# Tuning an Antibody Fv Against a Pilin

The surface covered by this antibody Fv lay mainly toward the C-terminus of a gammaproteobacterial pilin, across a set of strands and their neighbouring loops. All structures and binding outcomes below were computed, and experiments might show something different.

Pilin sequence: MQRAHAEVAAYKSAVEEYLSKGQTSITNTELGYTPSNVTATAGGDIASFIADGSGSLEVTMGGNASPLVSGARITVLRSAEGVWSCDVDESGAASWRDSYMPAGCF

Starting Fv: VH: QVQLQQSGPRLVRPSQTLSLTCAISGDSVSSKRTAWSWIRQSPSRGLEWLGRTLYTDQWVNDYAVSVKSRITVNPDTSRNQFTLQLNSVTPEDTALYYCARYNKKHDGGRRISTYYWGQGTLVTVSS VL: QSALTQPASVSGSPGQSITISCTGTSSDVGKLRLVNWYQQHPDKAPKVLLYEDSRRASGVSSRFSGSKSGNTASLTISGLQAEDQADYHCSSLASPSETVFGGGTKLTVL

Modelled complex:
């Protein structure tokens, strides 16, 4: 969980650069997104942003991740004011424990 | 037992700021895995989530797109409460306003992520 | 405009079963996530009936059941009683932070 969160959070700088240019449609190629061996294969772009600059980066745990967390989704969110936060949807992980939650995620 | 007690004016003039307070007992406004939310209800729009405040390793505020230019939700740890401010109100902001606790706790079982609601405060926006 | 579509009203006689539907929008806005159901009597705050699509909250009668198939959730009330006359709301997460509600369904017990 913590590693996948850190890997997704590393793309914040690229997002900020594109948003400063007024671009909200950001592809995986434009992000320089490299799939992680602890996340599932992305079915599309991980970034989703709208005109006011709010949006998210989303990945799903998978690949070589522990079976205990596989299927959980990590969403790193940006507010229109530029504040970043983190949410975890653990509903896809059958054996979830709250101790798996990355620091600073809700 | 968590209890939520709402207070604030029931009549607000157009263009003014609507301000409501929700006092918490039986839990802390800084409690982890808990979001403190405002939801309103009107005949024309039904139940409408407005926004929330929550504490992880920092205070986080999230607001509905429809009101985010006018809304502020503030925690007050010293009084164990949280507030709603909605600026520049119009008669369309007339509604029954609820504060609500959203607990996002999941330990060894099912996720129980539901709202626990205050009693509501009817706020009328009228000249 | 509600993001989730519910019938505006339903009615039934005591002892009957009724079903209230809750339908999400397009697949692009997102599937229904875990669905909660709230009961609201006149002049009262909503209270949770069901969570996680079908789980009953503490103290809720087994007459209340829930299901979800595709992008439609259903609340079923069997053995309808006069005190079941209330408004019923479904909810889901539109995003990690935002809850959306159905437009609500007024149940009338005849």
């Amino acid at each position: 969980m913590q590693r996948a969160h850190a890997e997704v959070a590393a793309y914040k700088s690229a997002v900020e650069e594109y948003l400063s240019k007024g671009q909200t449609s950001i592809t995986n190629t434009e992000l320089g997104y490299t799939p992680s061996n602890v996340t599932a294969t992305a079915g599309g772009d991980i970034a989703s942003f709208i005109a006011d600059g709010s949006g998210s980066l989303e990945v799903t745990m998978g690949g070589n991740a522990s079976p205990l967390v596989s299927g959980a989704r990590i969403t790193v969110l940006r507010s229109a004011e530029g504040v970043w936060s983190c949410d975890v949807d653990e509903s896809g992980a059958a054996s979830w424990r709250d101790s798996y939650m990355p620091a600073g995620c809700f | 037992q968590v209890q939520l007690q709402q207070s604030g004016p029931r009549l607000v003039r157009p263009s003014q700021t609507l301000s409501l307070t929700c006092a918490i007992s039986g839990d802390s406004v800084s409690s982890k895995r808990t979001a403190w939310s405002w939801i309103r209800q009107s005949p024309s729009r039904g139940l409408e989530w407005l926004g929330r405040t929550l504490y992880t390793d920092q205070w986080v505020n999230d607001y509905a797109v429809s009101v985010k230019s006018r809304i502020t939700v503030n925690p007050d740890t010293s009084r164990n409460q949280f507030t709603l401010q909605l600026n520049s109100v119009t008669p369309e902001d007339t509604a029954l306003y609820y504060c609500a606790r959203y607990n996002k706790k999941h330990d060894g079982g099912r996720r129980i992520s539901t709202y626990y609601w205050g009693q509501g405060t009817l706020v009328t926006v009228s000249s | 405009q509600s993001a989730l579509t519910q019938p505006a009203s339903v009615s039934g006689s005591p002892g009957q079963s009724i079903t209230i539907s809750c339908t999400g929008t397009s697949s692009d806005v997102g599937k229904l996530r875990l669905v909660n159901w709230y009961q609201q009597h006149p002049d009262k705050a909503p209270k949770v009936l069901l969570y996680e699509d079908s789980r009953r909250a503490s103290g809720v009668s087994s007459r209340f059941s829930g299901s979800k198939s595709g992008n439609t959730a259903s609340l079923t009330i069997s053995g309808l009683q006069a005190e079941d006359q209330a408004d019923y709301h479904c909810s889901s997460l539109a995003s990690p932070s935002e809850t959306v509600f159905g437009g609500g369904t007024k149940l009338t017990v005849l």

Numbering runs sequentially along each chain rather than by an antibody scheme. Binder residues are marked VH or VL, and unmarked residues belong to the pilin. Each variant was compared with its parent sequence, the best design up to that point.

1. Combining VH D107P with VL R33Y and L34I gave a predicted loss of affinity. In the parent, VL Arg33 formed a salt bridge with Asp89 but lay near the like-charged Arg73. VL Leu34 rested against Ser91, and VH Asp107 had no steady contact. The variant could not be placed reliably, so it was only a possibility that losing the bridge outweighed relieving the repulsion.

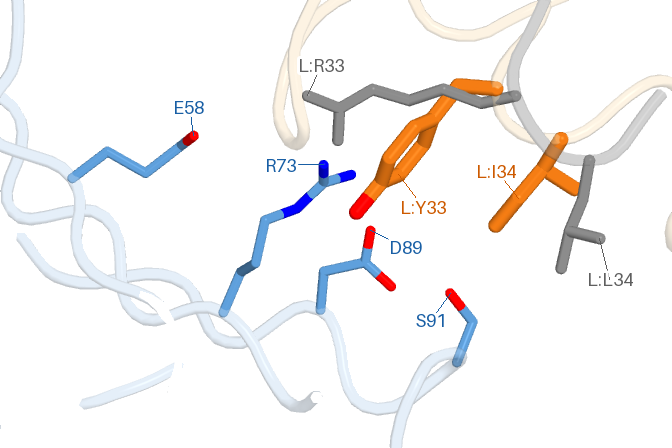
VL R33Y and L34I are overlaid on the earlier pose near pilin Arg73, Asp89 and Ser91, with old side chains gray, new ones orange and target residues blue. Only one of the repeated predictions is pictured each time, with dashes for its possible hydrogen bonds; the discussion ignores those that don't recur across predictions.

2. Once VH D57P and R111S and VL L34I were introduced, the Fv was predicted to bind more loosely. VH Arg111 had paired with Asp89 and leaned on Glu90, whereas VH Asp57 only grazed Gly104. No dependable pose emerged. Serine lacks arginine's reach and charge, a plausible handicap beside two acidic residues.

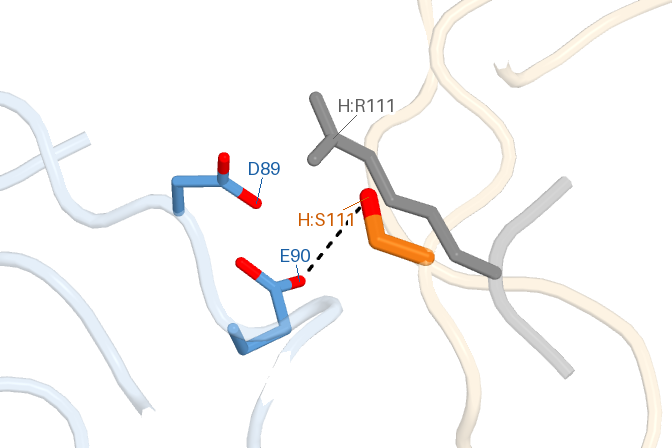
VH R111S is shown with pilin Asp89 and Glu90.

3. With VH H106N and S113R and VL L34H, the Fv ranked above its parent in predicted binding. VH Arg113 made a salt bridge with Glu90, where serine had made no steady contact. VL His34 replaced packing against Ser91 with a hydrogen bond, and VH residue 106 traded contact with Trp96 for a backbone hydrogen bond to Asp98. The new polar pairings probably suited this acidic stretch, although none was tested alone. This variant became the parent sequence.

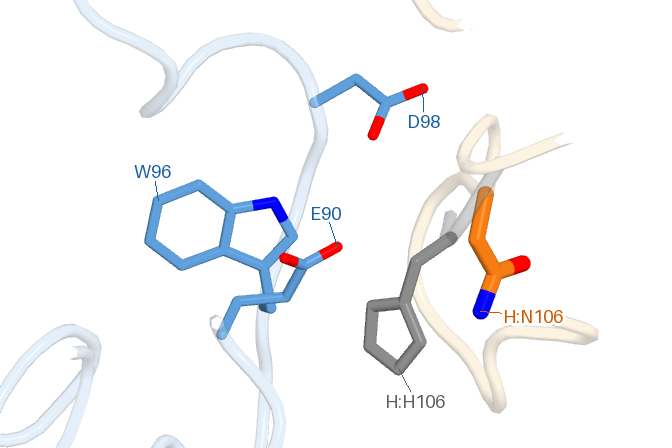
VH H106N is shown with pilin Glu90, Trp96 and Asp98.

4. Carrying VH T34Y, R110M and R111H, the Fv formed a far weaker modelled interaction. VH Arg111 had held Glu90 through a salt bridge, packing and a backbone hydrogen bond. VH Thr34 only brushed Phe106, and VH Arg110 had no steady partner. The variant's pose was uncertain, but the shorter, mostly neutral histidine seemed a poor substitute for VH Arg111.

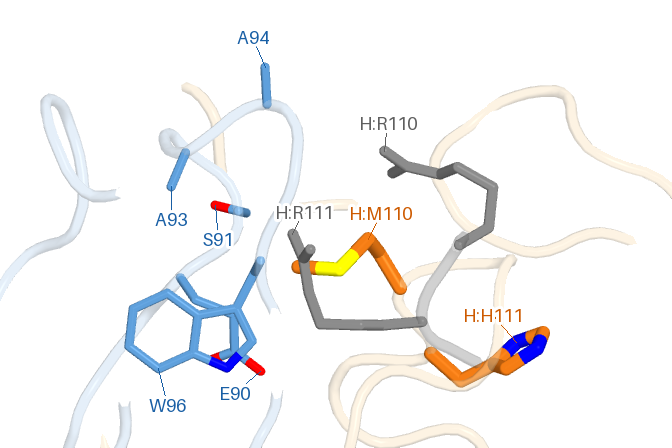
VH R111H and R110M are overlaid on the earlier pose near pilin Glu90, Ser91 and Trp96.

5. The VH R33L, A35M and D107W variant showed a large predicted loss of affinity. VH Arg33 had lain against Met101 and VH Ala35 against Phe106, while VH Asp107 made no lasting contact. Methionine may have crowded the space where alanine met the aromatic ring, though there was no trustworthy pose to confirm this.

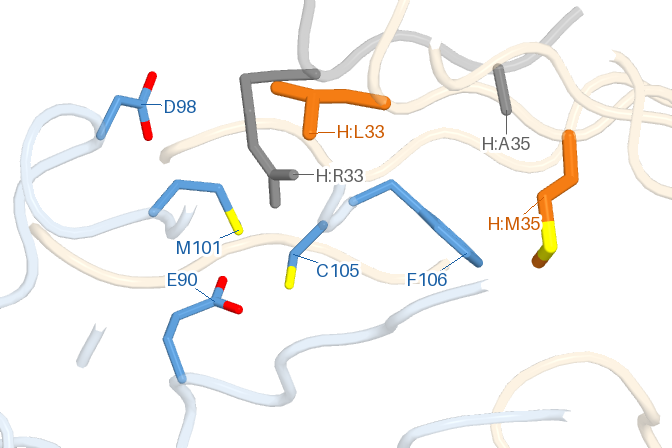
VH R33L and A35M are shown with pilin Met101, Cys105 and Phe106.

6. Once VH T34W, D107E and R111E were in place, the Fv was expected to bind much more loosely, and its position on the pilin was unresolved. Of the replaced residues, only VH Arg111 had engaged the target substantially. Reversing its charge beside Glu90 probably turned attraction into repulsion, although a bulky tryptophan near Phe106 could also have contributed.

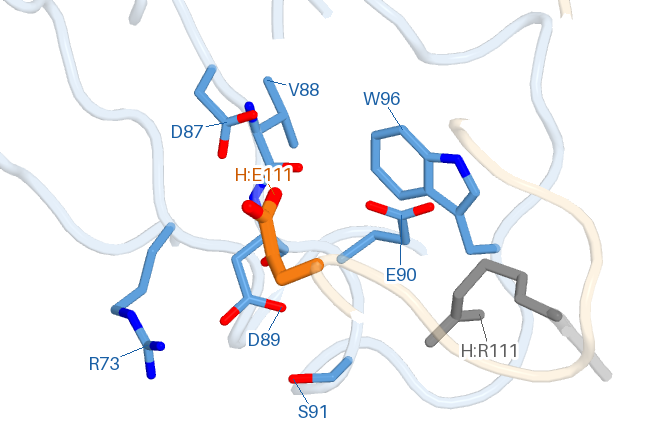
VH R111E is overlaid on the earlier pose near pilin Asp89, Glu90 and Ser91.

7. With VH T34V, N106H and R113N, the Fv ranked alongside its parent in predicted binding. VH Asn113 lost the salt bridge and scarcely reached Glu90. However, VH His106 packed against and hydrogen-bonded to both Trp96 and Asp98, where asparagine had bonded only to Asp98. VH residue 34 still just grazed Phe106. Gains and losses apparently cancelled, and the parent sequence was retained.

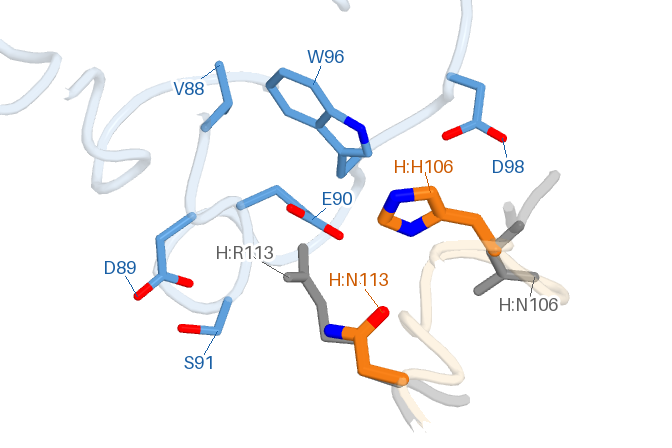
VH N106H and R113N are shown with pilin Glu90, Trp96 and Asp98.

8. Carrying VH K105R and R113G and VL P96L, the Fv had a far weaker computed interaction. VL Pro96 had sat against the strand residues Thr75, Leu77 and Asp87, VH Arg113 had paired with Glu90, and VH Lys105 had skimmed Asp98. No reliable pose was found. Besides removing a charge, the mutations may have loosened both CDR3 loops by adding glycine and removing proline.

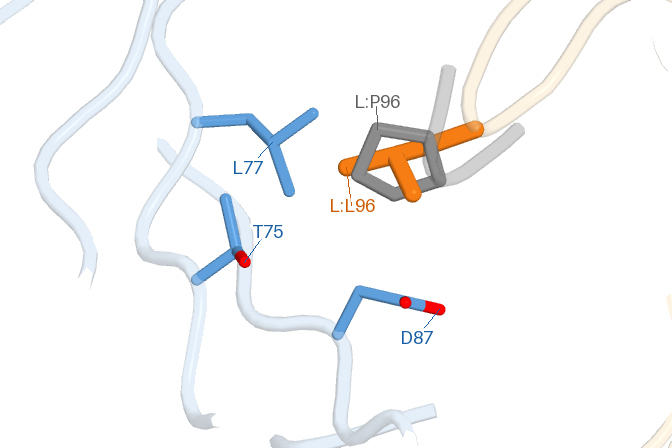
VL P96L is shown with pilin Thr75, Leu77 and Asp87.

9. The VH L54F, D57L and V60I variant gave a predicted gain in affinity. VH Leu57 settled against Ala103 and Gly104, where aspartate had only brushed Gly104. VH Phe54 kept the contact with Phe106, and VH Ile60 kept that with Ser85. Fuller nonpolar packing by CDR-H2 was a reasonable explanation, and all three mutations passed into the new parent sequence.

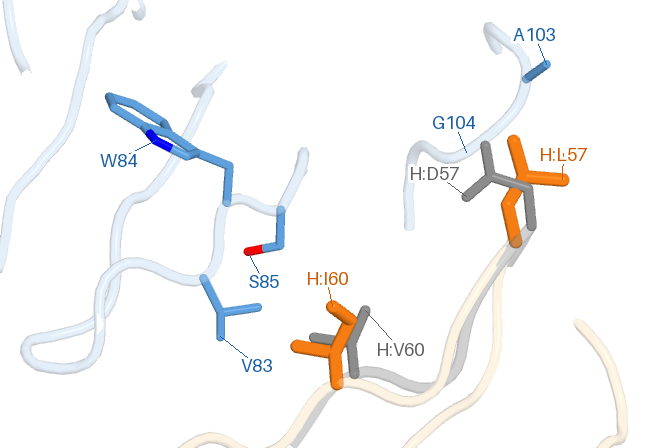
VH V60I and D57L are shown with pilin Ser85, Ala103 and Gly104.

10. Once VH L57E, N106H and R113N were introduced, the Fv was predicted to bind less tightly. VH Glu57 kept Gly104 but lost Ala103. VH Arg113 had bridged both Asp89 and Glu90 in this parent, and asparagine held neither. VH His106 packed against Glu90 and Trp96, replacing faint contacts, and VH Arg111 gained a bridge to Asp89, but these apparently did not compensate.

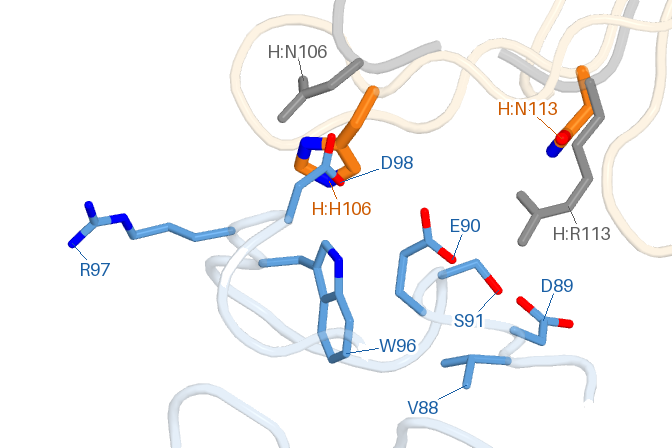
VH N106H and R113N are shown with pilin Asp89, Glu90, Trp96 and Asp98.

11. With VH F54L, L57D and N106Y, the Fv ranked above its parent in modelled binding. VH Tyr106 lay against Glu90 and Trp96, whereas asparagine had hardly touched Trp96 and Asp98. The other mutations restored starting residues, keeping contact with Phe106 and Gly104 but giving up Ala103. Tyrosine's broad ring was the likeliest source of the gain, though it was not isolated. This variant became the parent sequence.

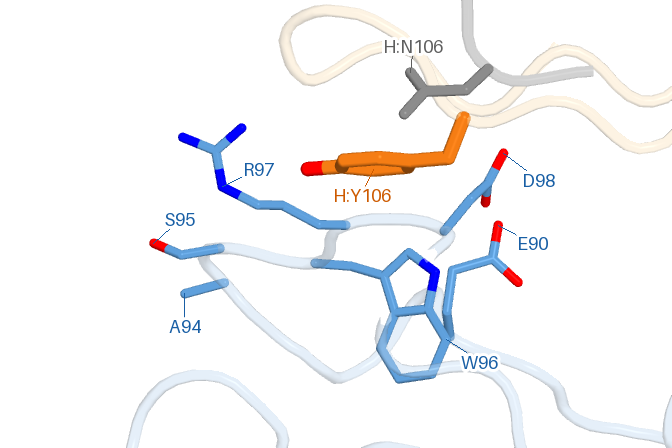
VH N106Y is shown with pilin Glu90, Trp96 and Asp98.

12. Carrying VH D57P and VL H34Y and P96F, the Fv formed a much weaker predicted interaction. VL Phe96 retained Thr75 and Asp87 but lost Leu77, and VH Pro57 drew back from Gly104. The salt bridge from VH Lys68 to Asp52 also disappeared. VL Tyr34 kept the parent's hydrogen bond to Asp89 and added packing against Ser91, so suspicion fell mainly on the two proline exchanges, which could have altered loop shape.

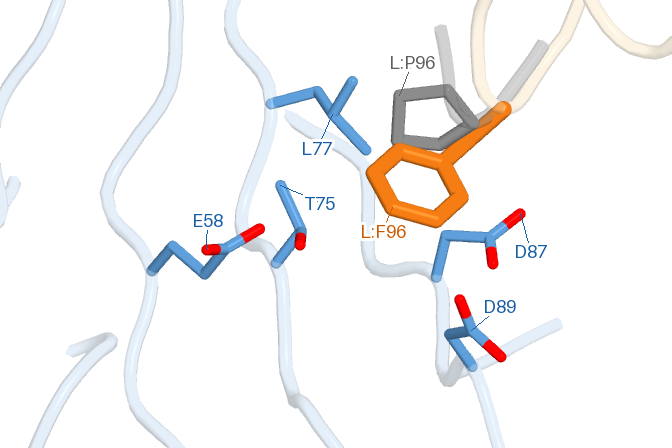
VL P96F is shown with pilin Thr75, Leu77 and Asp87.

13. The VH R33V, T34R and K104N variant lost predicted affinity. VH Lys104 had formed a salt bridge with Asp87, hydrogen-bonded to the backbones of Val88 and Phe106, and packed against Phe106. The shorter, neutral asparagine kept none of this, which probably explained the result, since VH residues 33 and 34 made only glancing contacts before and after. Nearby, VH Arg113 exchanged its Asp89 bridge for a hydrogen bond to the Val88 backbone, VH Arg111 lost packing against Ser91, and VH Tyr106 reached Asp98.

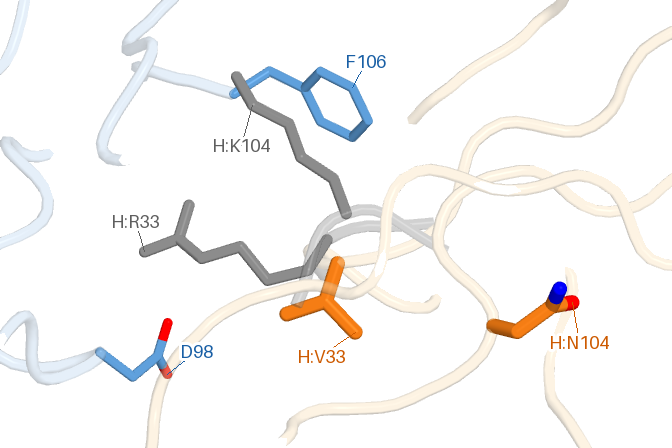
VH K104N and R33V are shown near pilin Asp98 and Phe106, with the old binder laid onto the new pose.

14. Once VH R52G, Y102L and Y106R were made, the Fv was expected to bind far more loosely. VH Arg52 and VH Tyr102 had both pressed against Phe106, and VH Tyr106 against Glu90 and Trp96. The variant could not be positioned with confidence, but it plausibly disturbed packing around both aromatic pilin residues at once.

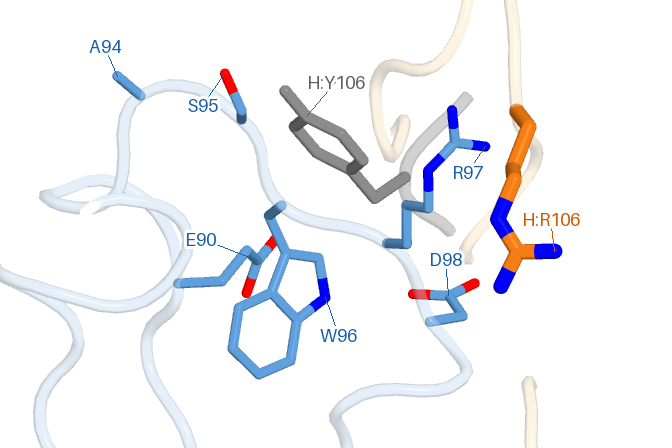
VH Y106R is overlaid on the earlier pose near pilin Glu90, Trp96 and Arg97.

15. With VH D57E and R113N and VL H34Y, the Fv ranked far below its parent in predicted binding. VH Asn113 offered a hydrogen bond to Glu90 in place of salt bridges to Asp89 and Glu90. VL residue 34 shifted from Asp89 to Ser91, while VH Glu57 stayed against Gly104. Weaker engagement of the acidic pair seemed the likely cause, despite a new bridge from VH Arg52 to Asp87 and packing of VH Arg111 against Glu90.

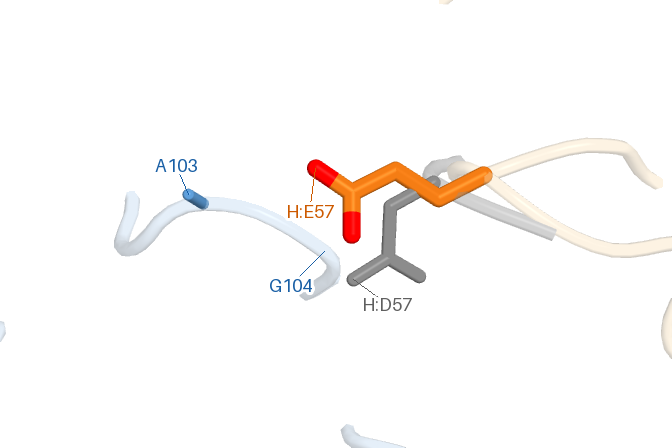
VH D57E is shown with pilin Ala103 and Gly104.

The best design was variant 11, which differed from the start by VH V60I, H106Y and S113R and VL L34H. Its predicted binding was far better than that of the starting Fv, and its interface was modelled with moderate confidence.

Final Fv: VH: QVQLQQSGPRLVRPSQTLSLTCAISGDSVSSKRTAWSWIRQSPSRGLEWLGRTLYTDQWINDYAVSVKSRITVNPDTSRNQFTLQLNSVTPEDTALYYCARYNKKYDGGRRIRTYYWGQGTLVTVSS VL: QSALTQPASVSGSPGQSITISCTGTSSDVGKLRHVNWYQQHPDKAPKVLLYEDSRRASGVSSRFSGSKSGNTASLTISGLQAEDQADYHCSSLASPSETVFGGGTKLTVL

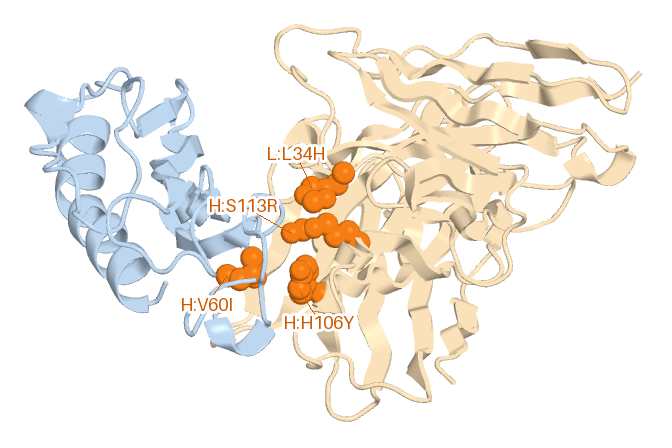
The final complex is shown with the pilin pale blue, the Fv pale orange and the side chains that differ from the start as orange spheres.

Because mutations always came in groups, the preferences of single positions remained inferences. The predictions favored long, positive side chains facing the pilin's acidic stretch: VH Lys104 at Asp87, VH Arg113 at Asp89 and Glu90, and VH Arg111 along the adjoining backbone, with VL His34 hydrogen-bonding to Asp89. They also favored an aromatic ring at VH 106 against Trp96, a compact proline at VL 96 against Thr75 and Leu77, and a branched nonpolar residue at VH 60 against Ser85. Pilin Phe106 was enclosed by the small VH Ala35 together with VH Arg52, VH Leu54, VH Thr56 and VH Tyr102. The changes to avoid, by these predictions, were removing or reversing the positive charges facing the acidic stretch, crowding or stripping the packing around Phe106, placing proline at VH 57, and enlarging VL Pro96. Replacement of VH Arg113 was tolerated only in a variant that gained hydrogen bonds at VH 106.